# Side-chain changes in a minibinder against TsaE

A loop phenylalanine, set beside a hydrophobic patch with an acidic rim, marked the site on the target, the tRNA threonylcarbamoyladenosine biosynthesis protein TsaE from Commensalibacter.

Target sequence: MIIKMYDLPNLQATNDLAVKISRLIKIGDAILLSGPLGIGKTAFVRSFLRFICEDSEMEVPSPSFTLVQHYESPKFSLYHYDLWRLENEQDLIELDWDDAMEGVVLVEWPERLQDFVPDGALHIDFSLHSDSGRRVVLSGWDERLNLLE

Starting binder, 92 residues: SLQANQALAALLEERLESGEETSAQLIAFAKAALRVLMRIAKTYIQVRKRTDPGSPEGREARRQFDETMRRMRAVWQKMKEARARLEAEERQ

The two are predicted to dock like this:
């Protein structure tokens, strides 16, 4: 199992990592973003989606009430989930999870997925590291993760 | 249709039990089975929304939904096992 660790001293570092990961994405991929509230998960997703959709000004709020937001790019259908308010994992069926698995998914609060955790997902676990910095631990993707340098 | 999706799901589930497939093939079949089973589950959710839950139709839709969820969990477990085997094969 391959694990990568990055220290992210500021928002720009988070944005840069998101772009690097977006260049490695393939149709059918899932990115699972863990970590406490306000740690930078939505900022990561925003940078990722702005790059992939080729729209640097695009609004990317966390879908905390709708639970899912769909985006379309030239190469991919993309789905951004925020599962904080998910009460029952079975409700994912009504949130287009089946369609999302055929595109690209980014999931905040993936702990709520339970039996729906996608096979072969990239896991990104954000934590505090120093007064204002972040640390991320990446796992999954196996050999593809080695391309991330 | 529901009938077509049930037939396809059963076929994919049968391939997962056959023992003739590579680990990579099993993972692909499991992914396809999960997608079809989710469509089946969606169908029963819609039936439940338009029926009285205490009616025979409502109770049957609930039973079918629960059975579909059990099938999905079984497929998911087989996919995890196939993934573990594939990773072990790749280390050699």
């Amino acid at each position: 199992m391959i694990i990568k660790m990055y220290d992210l001293p500021n928002l720009q570092a988070t944005n840069d990592l998101a772009v690097k990961i977006s260049r490695l994405i393939k149709i059918g991929d899932a990115i699972l973003l863990s970590g406490p509230l306000g740690i930078g998960k939505t900022a990561f997703v925003r940078s990722f989606l702005r790059f992939i959709c080729e729209d640097s000004e695009m609004e990317v709020p966390s879908p905390s009430f709708t639970l899912v937001q769909h985006y379309e790019s030239p190469k991919f259908s993309l789905y951004h989930y925020d599962l904080w308010r998910l009460e029952n994992e079975q409700d994912l069926i009504e949130l287009d999870w089946d369609d999302a698995m055929e595109g690209v998914v980014l999931v905040e609060w993936p702990e709520r997925l339970q039996d729906f955790v996608p096979d072969g997902a990239l896991h990104i676990d954000f934590s505090l590291h120093s007064d204002s910095g972040r640390r991320v631990v990446l796992s999954g993707w196996d050999e593809r993760l080695n391309l991330l340098e | 249709s529901l009938q077509a999706n049930q037939a396809l799901a059963a076929l994919l589930e049968e391939r997962l039990e056959s023992g003739e497939e590579t680990s990579a093939q099993l993972i692909a079949f499991a992914k396809a089975a999960l997608r079809v089973l989710m469509r089946i589950a969606k169908t029963y959710i819609q039936v439940r929304k338009r029926t009285d839950p205490g009616s025979p139709e409502g109770r049957e839709a609930r039973r079918q939904f629960d059975e579909t969820m059990r099938r999905m969990r079984a497929v998911w477990q087989k996919m995890k096992e196939a993934r573990a085997r594939l990773e072990a094969e790749e280390r050699q």

The binder laid helices 2 and 3 against that phenylalanine, F116, and the target's I93, W97 and M101. The rim included E94, D98, E102, D115 and D119. Each variant changed the incumbent, the best binder so far, and was compared with it. All structures and effects came from computation, and none was measured in the laboratory.

## 1. K31Y/K42I

In binder helix 2, K31 grazed target D119, while K42 lay against target I93 and formed a salt bridge with D98. Predicted binding was far weaker with K31Y/K42I, and the variant could not be placed reliably. Loss of the salt bridge was a plausible cause, although the tyrosine may have contributed.

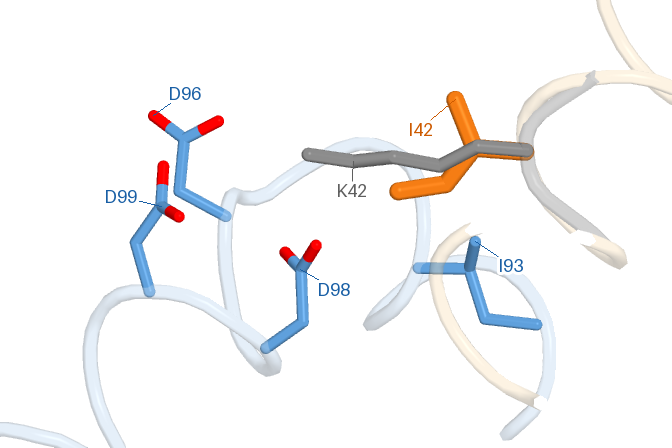
K42I superimposed on the incumbent's pose, with the old side chain gray, the new one orange, and target I93, D96, D98 and D99 blue. These views use one predicted model apiece and draw its polar contacts as dashes; the text follows the consensus of the predictions, so the two can differ.

## 2. M38L/K78R/R83A

Binder M38, in helix 2, nestled among target W97, D98, M101 and F116. In binder helix 3, K78 had no lasting partner and R83 paired with target D119. The variant came out behind in the prediction, with an uncertain pose. A poorer fit of leucine or the missing charge pair could have been responsible.

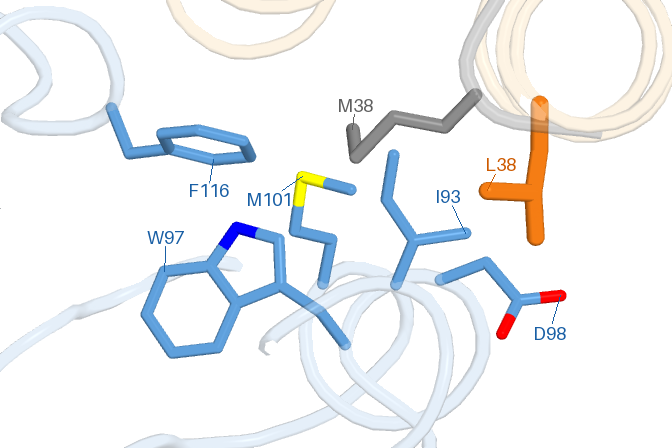
M38L with target I93, W97, D98, M101 and F116.

## 3. K42R

This change exchanged one positive side chain for another where binder K42 met target I93 and D98. The predicted effect was negative, and no dependable contacts emerged. Charge alone was apparently insufficient: arginine's broad guanidinium group may have fitted less well than lysine's compact amine.

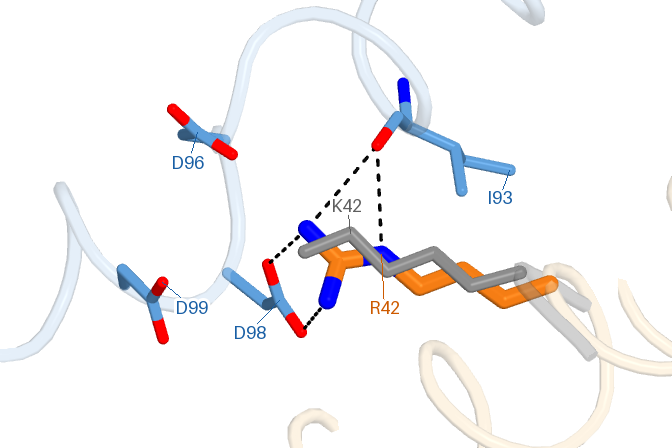
K42R with target I93, D96, D98 and D99.

## 4. R39L/F65L/R73P

Binder R39, in helix 2, brushed target D98. In helix 3, F65 rested on target Q90 and I93, and R73 bridged to target E89 and D115. Replacing all three brought a large predicted loss and left the pose unresolved. Proline probably disturbed the helix, but its effect could not be separated from those of the leucines.

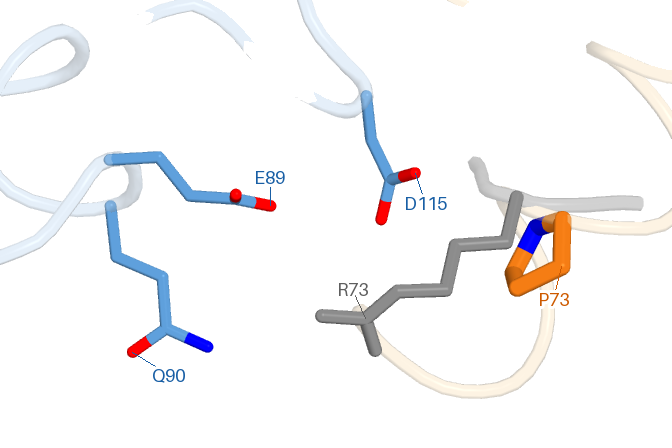
R73P superimposed on the incumbent's pose, with target E89, Q90 and D115.

## 5. R35K/M38N

Both changes fell in binder helix 2, where R35 paired with target E102 and M38 occupied the hydrophobic patch. Together they were predicted to diminish binding. No trustworthy complex resulted. Short, polar asparagine seemed ill suited to the patch, and lysine may have reached E102 less easily.

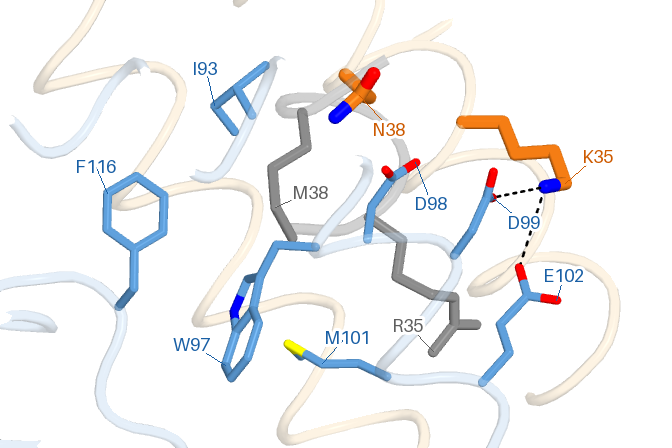
R35K and M38N with target I93, W97, D98, D99, M101, E102 and F116.

## 6. E87D

Binder E87, late in helix 3, sat near the like charge of target D142. Shortening it to aspartate gave a predicted gain, and the variant became the incumbent. D87 made no persistent contact, and binder R73 stopped resting against target D115. The shorter side chain probably eased repulsion between the two carboxylates.

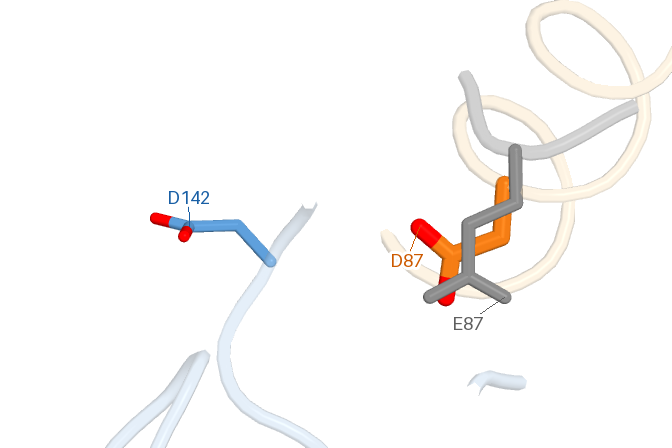
E87D with target D142.

## 7. W76R

In the new incumbent, W76 of helix 3 lay across target D115, F116 and V117. With arginine there, predicted binding was much weaker and the pose became uncertain. Despite the acids nearby, a positive charge apparently could not replace the broad indole ring against this loop.

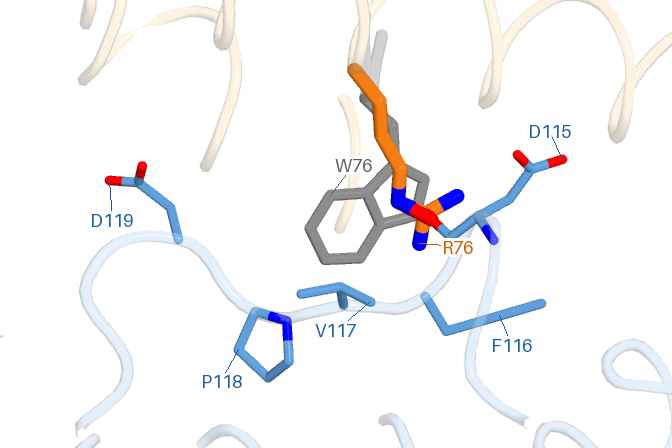
W76R with target D115, F116, V117, P118 and D119.

## 8. N5L/M38L/W76R

Binder N5, in helix 1, lacked a regular partner, whereas M38 touched target W97, D98 and M101, and W76 covered the target loop around F116. This variant came out far behind in the prediction and had no reliable placement. W76R, already unfavorable alone, may have been enough to explain that.

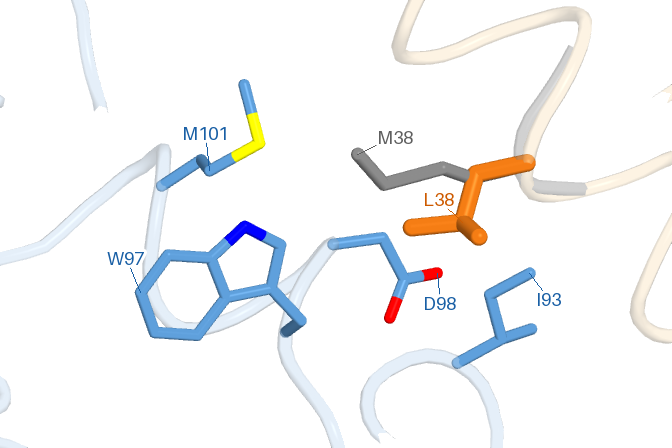
M38L superimposed on the incumbent's pose, with target I93, W97, D98 and M101.

## 9. A41V/F65Y/R83K

Binder A41, in helix 2, and F65 both met target I93. F65 also touched target Q90, and binder R83 paired with target D119. The predicted effect of these conservative changes was strongly negative, and the interface was left undefined. Valine's extra bulk or tyrosine's hydroxyl may have crowded I93, though no change was tested separately.

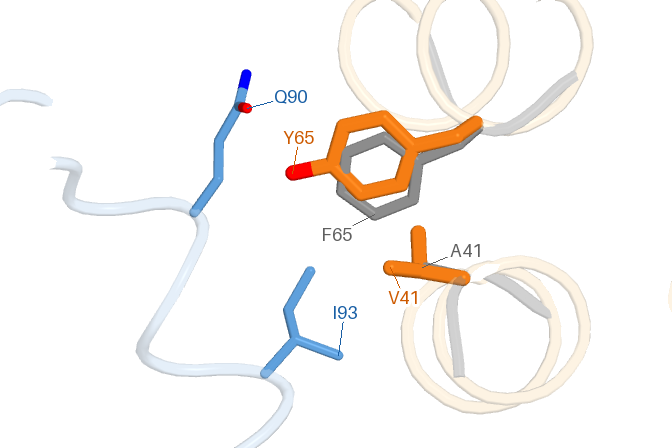
A41V and F65Y superimposed on the incumbent's pose, with target Q90 and I93.

## 10. I27T/R35E/K49T

Along binder helix 2, I27 skimmed target D119, while R35 and K49 formed salt bridges with target E102 and E94, respectively. A large predicted loss followed, without a credible pose. The changes removed two positive charges and introduced a negative one, which probably set the helix at odds with the acidic rim.

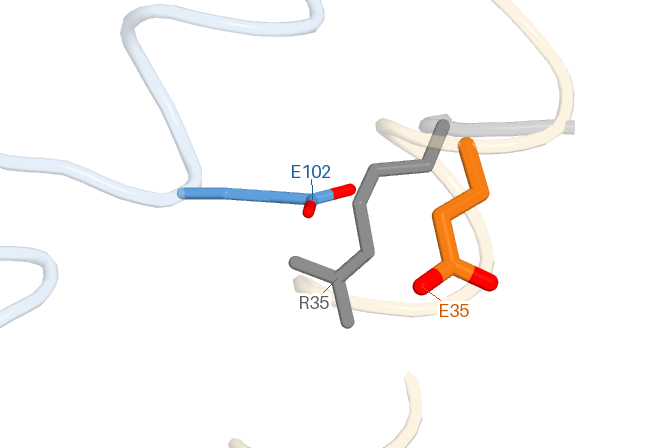
R35E superimposed on the incumbent's pose, with target E102.

## 11. M38L

Here the only change was at binder M38, which contacted target W97, D98 and M101. Leucine was predicted to diminish binding sharply, and its contacts could not be assigned. Since both residues are hydrophobic, the patch seemed to need the reach and flexibility of unbranched methionine.

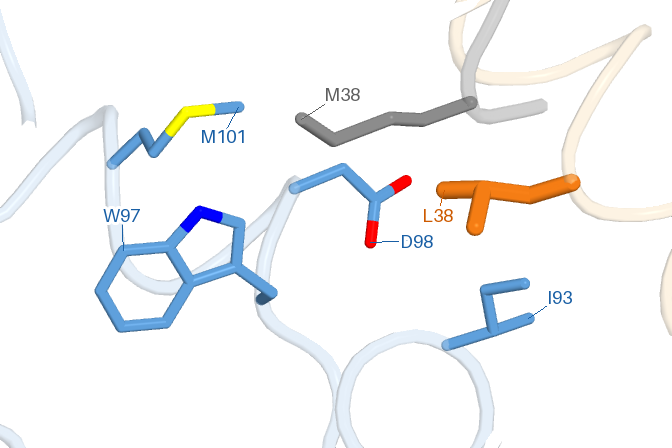
M38L with target I93, W97, D98 and M101.

## 12. S18A

Binder S18 lay in a loop and made no sustained contact with the target. Predicted binding was essentially unchanged with alanine, and the incumbent was retained. A18 also found no partner, which probably explained why the hydroxyl mattered so little.

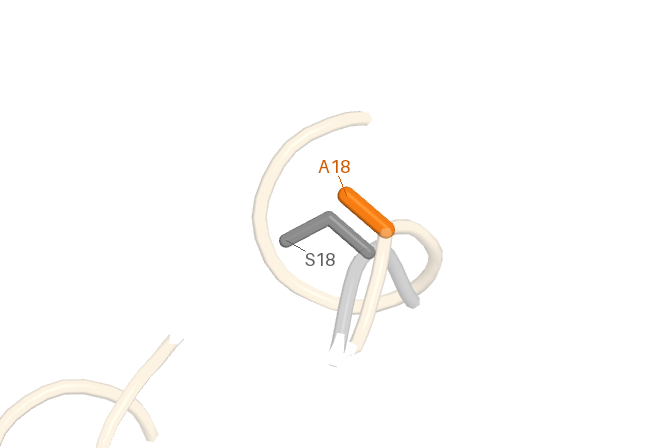
S18A, with no target residue near enough to draw.

## 13. Q3E/Q25R/M79Q

Binder Q3 in helix 1 and Q25 in helix 2 had no stable target contacts, while M79 in helix 3 leaned on target D119. The variant came out ahead in the prediction, and all three changes were carried forward. Only Q79 touched the target, still at D119. Elsewhere, binder M38 regained target F116, and binder K31 lost its contact and salt bridge with D119. A polar amide may have suited the aspartate better than methionine did, but its share of the gain was not isolated.

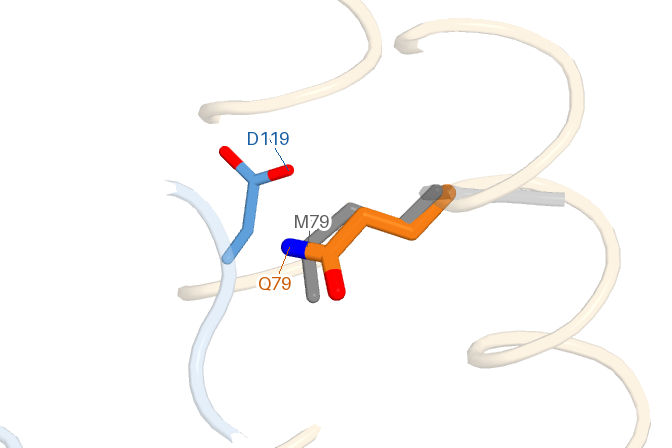
M79Q with target D119.

## 14. M38Y/W76Q/Q79K

Binder M38 sat in the hydrophobic patch, and Q79 met target D119. Binder W76 lay on target D115 and F116 and hydrogen-bonded to the D115 backbone. Changing all three made predicted binding far weaker, with no well-defined complex. Tyrosine may have been too bulky for the patch, and glutamine too small to cover the loop.

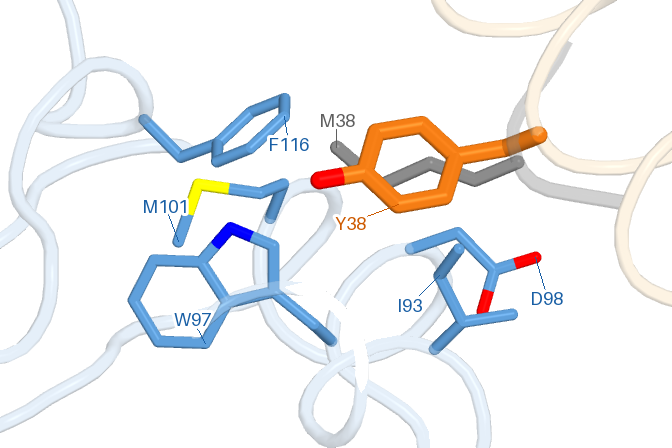
M38Y with target I93, W97, D98, M101 and F116.

## 15. R35W/K42N/K49R

These binder positions all held salt bridges: R35 to target E102, K42 to target D96 and D98, and K49 to target E94. The predicted effect was strongly negative. The binder adopted a different pose, in which W35 had no lasting partner, R49 touched target L95, and N42 met target Q69 and H70, hydrogen-bonding to the latter's backbone. Removing two positive charges probably loosened the original alignment.

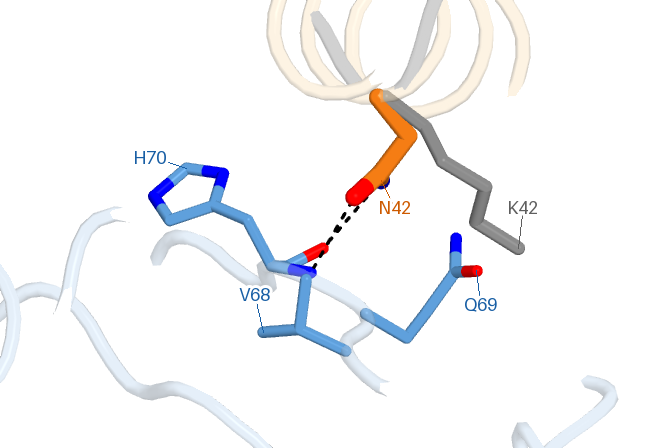
K42N with target V68, Q69 and H70, the earlier binder superimposed on the variant's pose.

## 16. L8E/Q77A

Neither binder L8, in helix 1, nor Q77, in helix 3, engaged the target consistently. The pair of changes was predicted to boost binding, and this variant became the incumbent. E8 and A77 stayed out of contact, but binder K31 now lay against target M101 and hydrogen-bonded to its backbone, while binder D87 moved near the like charge of target D142. Contacts at the changed positions did not explain the gain. An indirect effect, such as alanine stabilizing the helix, was possible.

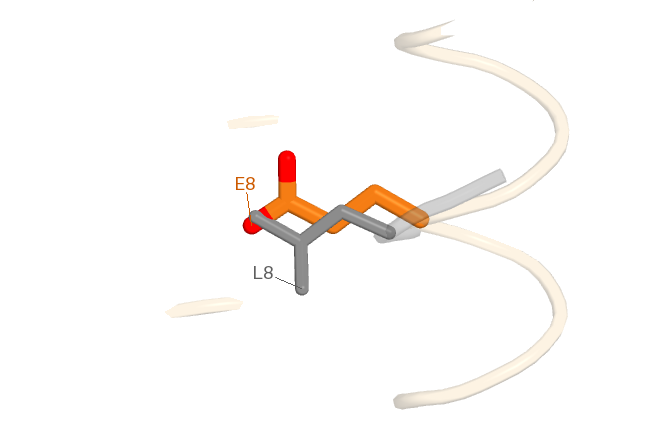
L8E, with no target residue near enough to draw.

## 17. W76Q/Q79K

This variant replaced binder W76, which contacted target D115 and F116, and binder Q79, which adjoined target D119. It came out far behind in the prediction, and its position on the target was uncertain. Because binder M38 was intact, the loss did not require M38Y. Removal of the indole was the likeliest cause, although Q79K could have added to it.

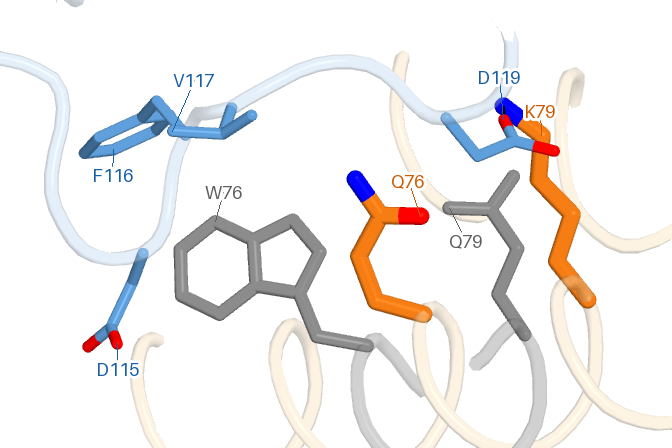
W76Q and Q79K with target D115, F116, V117 and D119.

## 18. R70A/W76M

Binder R70, in helix 3, had no regular partner, whereas W76 supplied packing and a hydrogen bond to the target loop. The result was a large predicted loss. A70 remained out of contact, M76 only grazed target D115, and the pose shifted. Binder A30, L34 and L37 reached target D119, F116 and D115, respectively, while binder K31 lost its hold on target G28 and M101. Methionine, though hydrophobic, has no flat ring or side-chain hydrogen-bond donor, which probably let the binder slide.

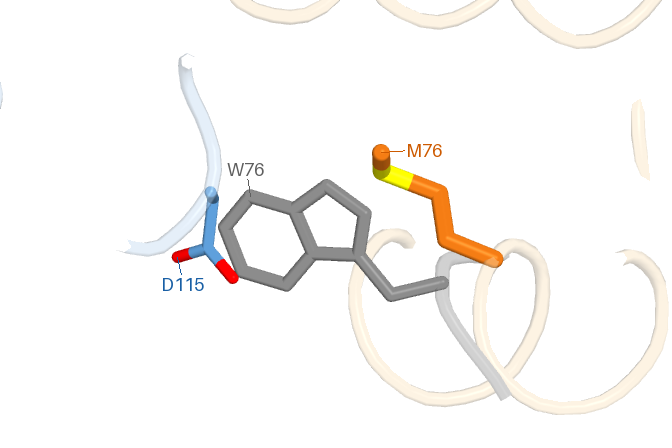
W76M with target D115, the earlier binder superimposed on the variant's pose.

## The final design and the target's preferences

Variant 16 was the best design overall. It carried Q3E/L8E/Q25R/Q77A/M79Q/E87D, its interface was modelled with confidence, and its predicted binding was far stronger than that of the starting binder.

Final sequence: SLEANQAEAALLEERLESGEETSARLIAFAKAALRVLMRIAKTYIQVRKRTDPGSPEGREARRQFDETMRRMRAVWAKQKEARARLDAEERQ

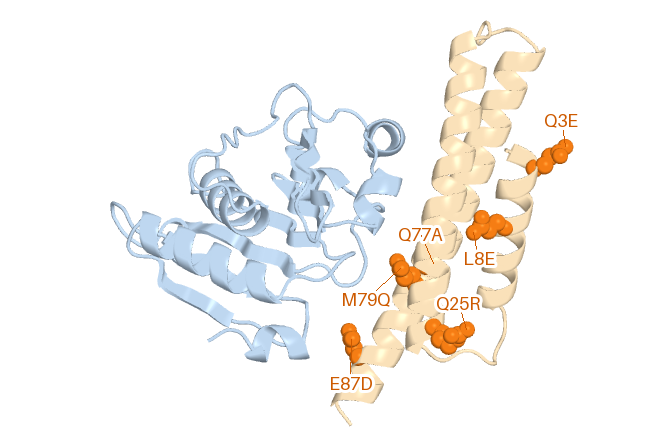
The whole final complex, with the target pale blue, the binder pale orange and the side chains that differ from the start as orange spheres.

The predictions favored a closely fitted hydrophobic center. Its main binder residues were a flexible methionine at 38, against target W97, M101 and F116, and a tryptophan at 76, covering F116 and bonding to the target's D115 backbone. Around target I93, the best design kept a small A41, an aliphatic I45 and an aromatic F65.

At the rim, the predictions favored positive binder side chains, with R35, K42, K49 and R83 facing target E102, D98, E94 and D119, respectively. Binder K31 added hydrogen bonds to the target backbone. Aspartate was preferred to glutamate at binder position 87, and polar glutamine at 79 belonged to a favorable combination.

The clearest changes to avoid were M38L, K42R and W76R, each predicted to weaken binding alone. Combined changes argued less directly against other replacements at 38 or 76, proline in helix 3, extra bulk beside target I93, and removal or reversal of the positive charges facing the acidic rim.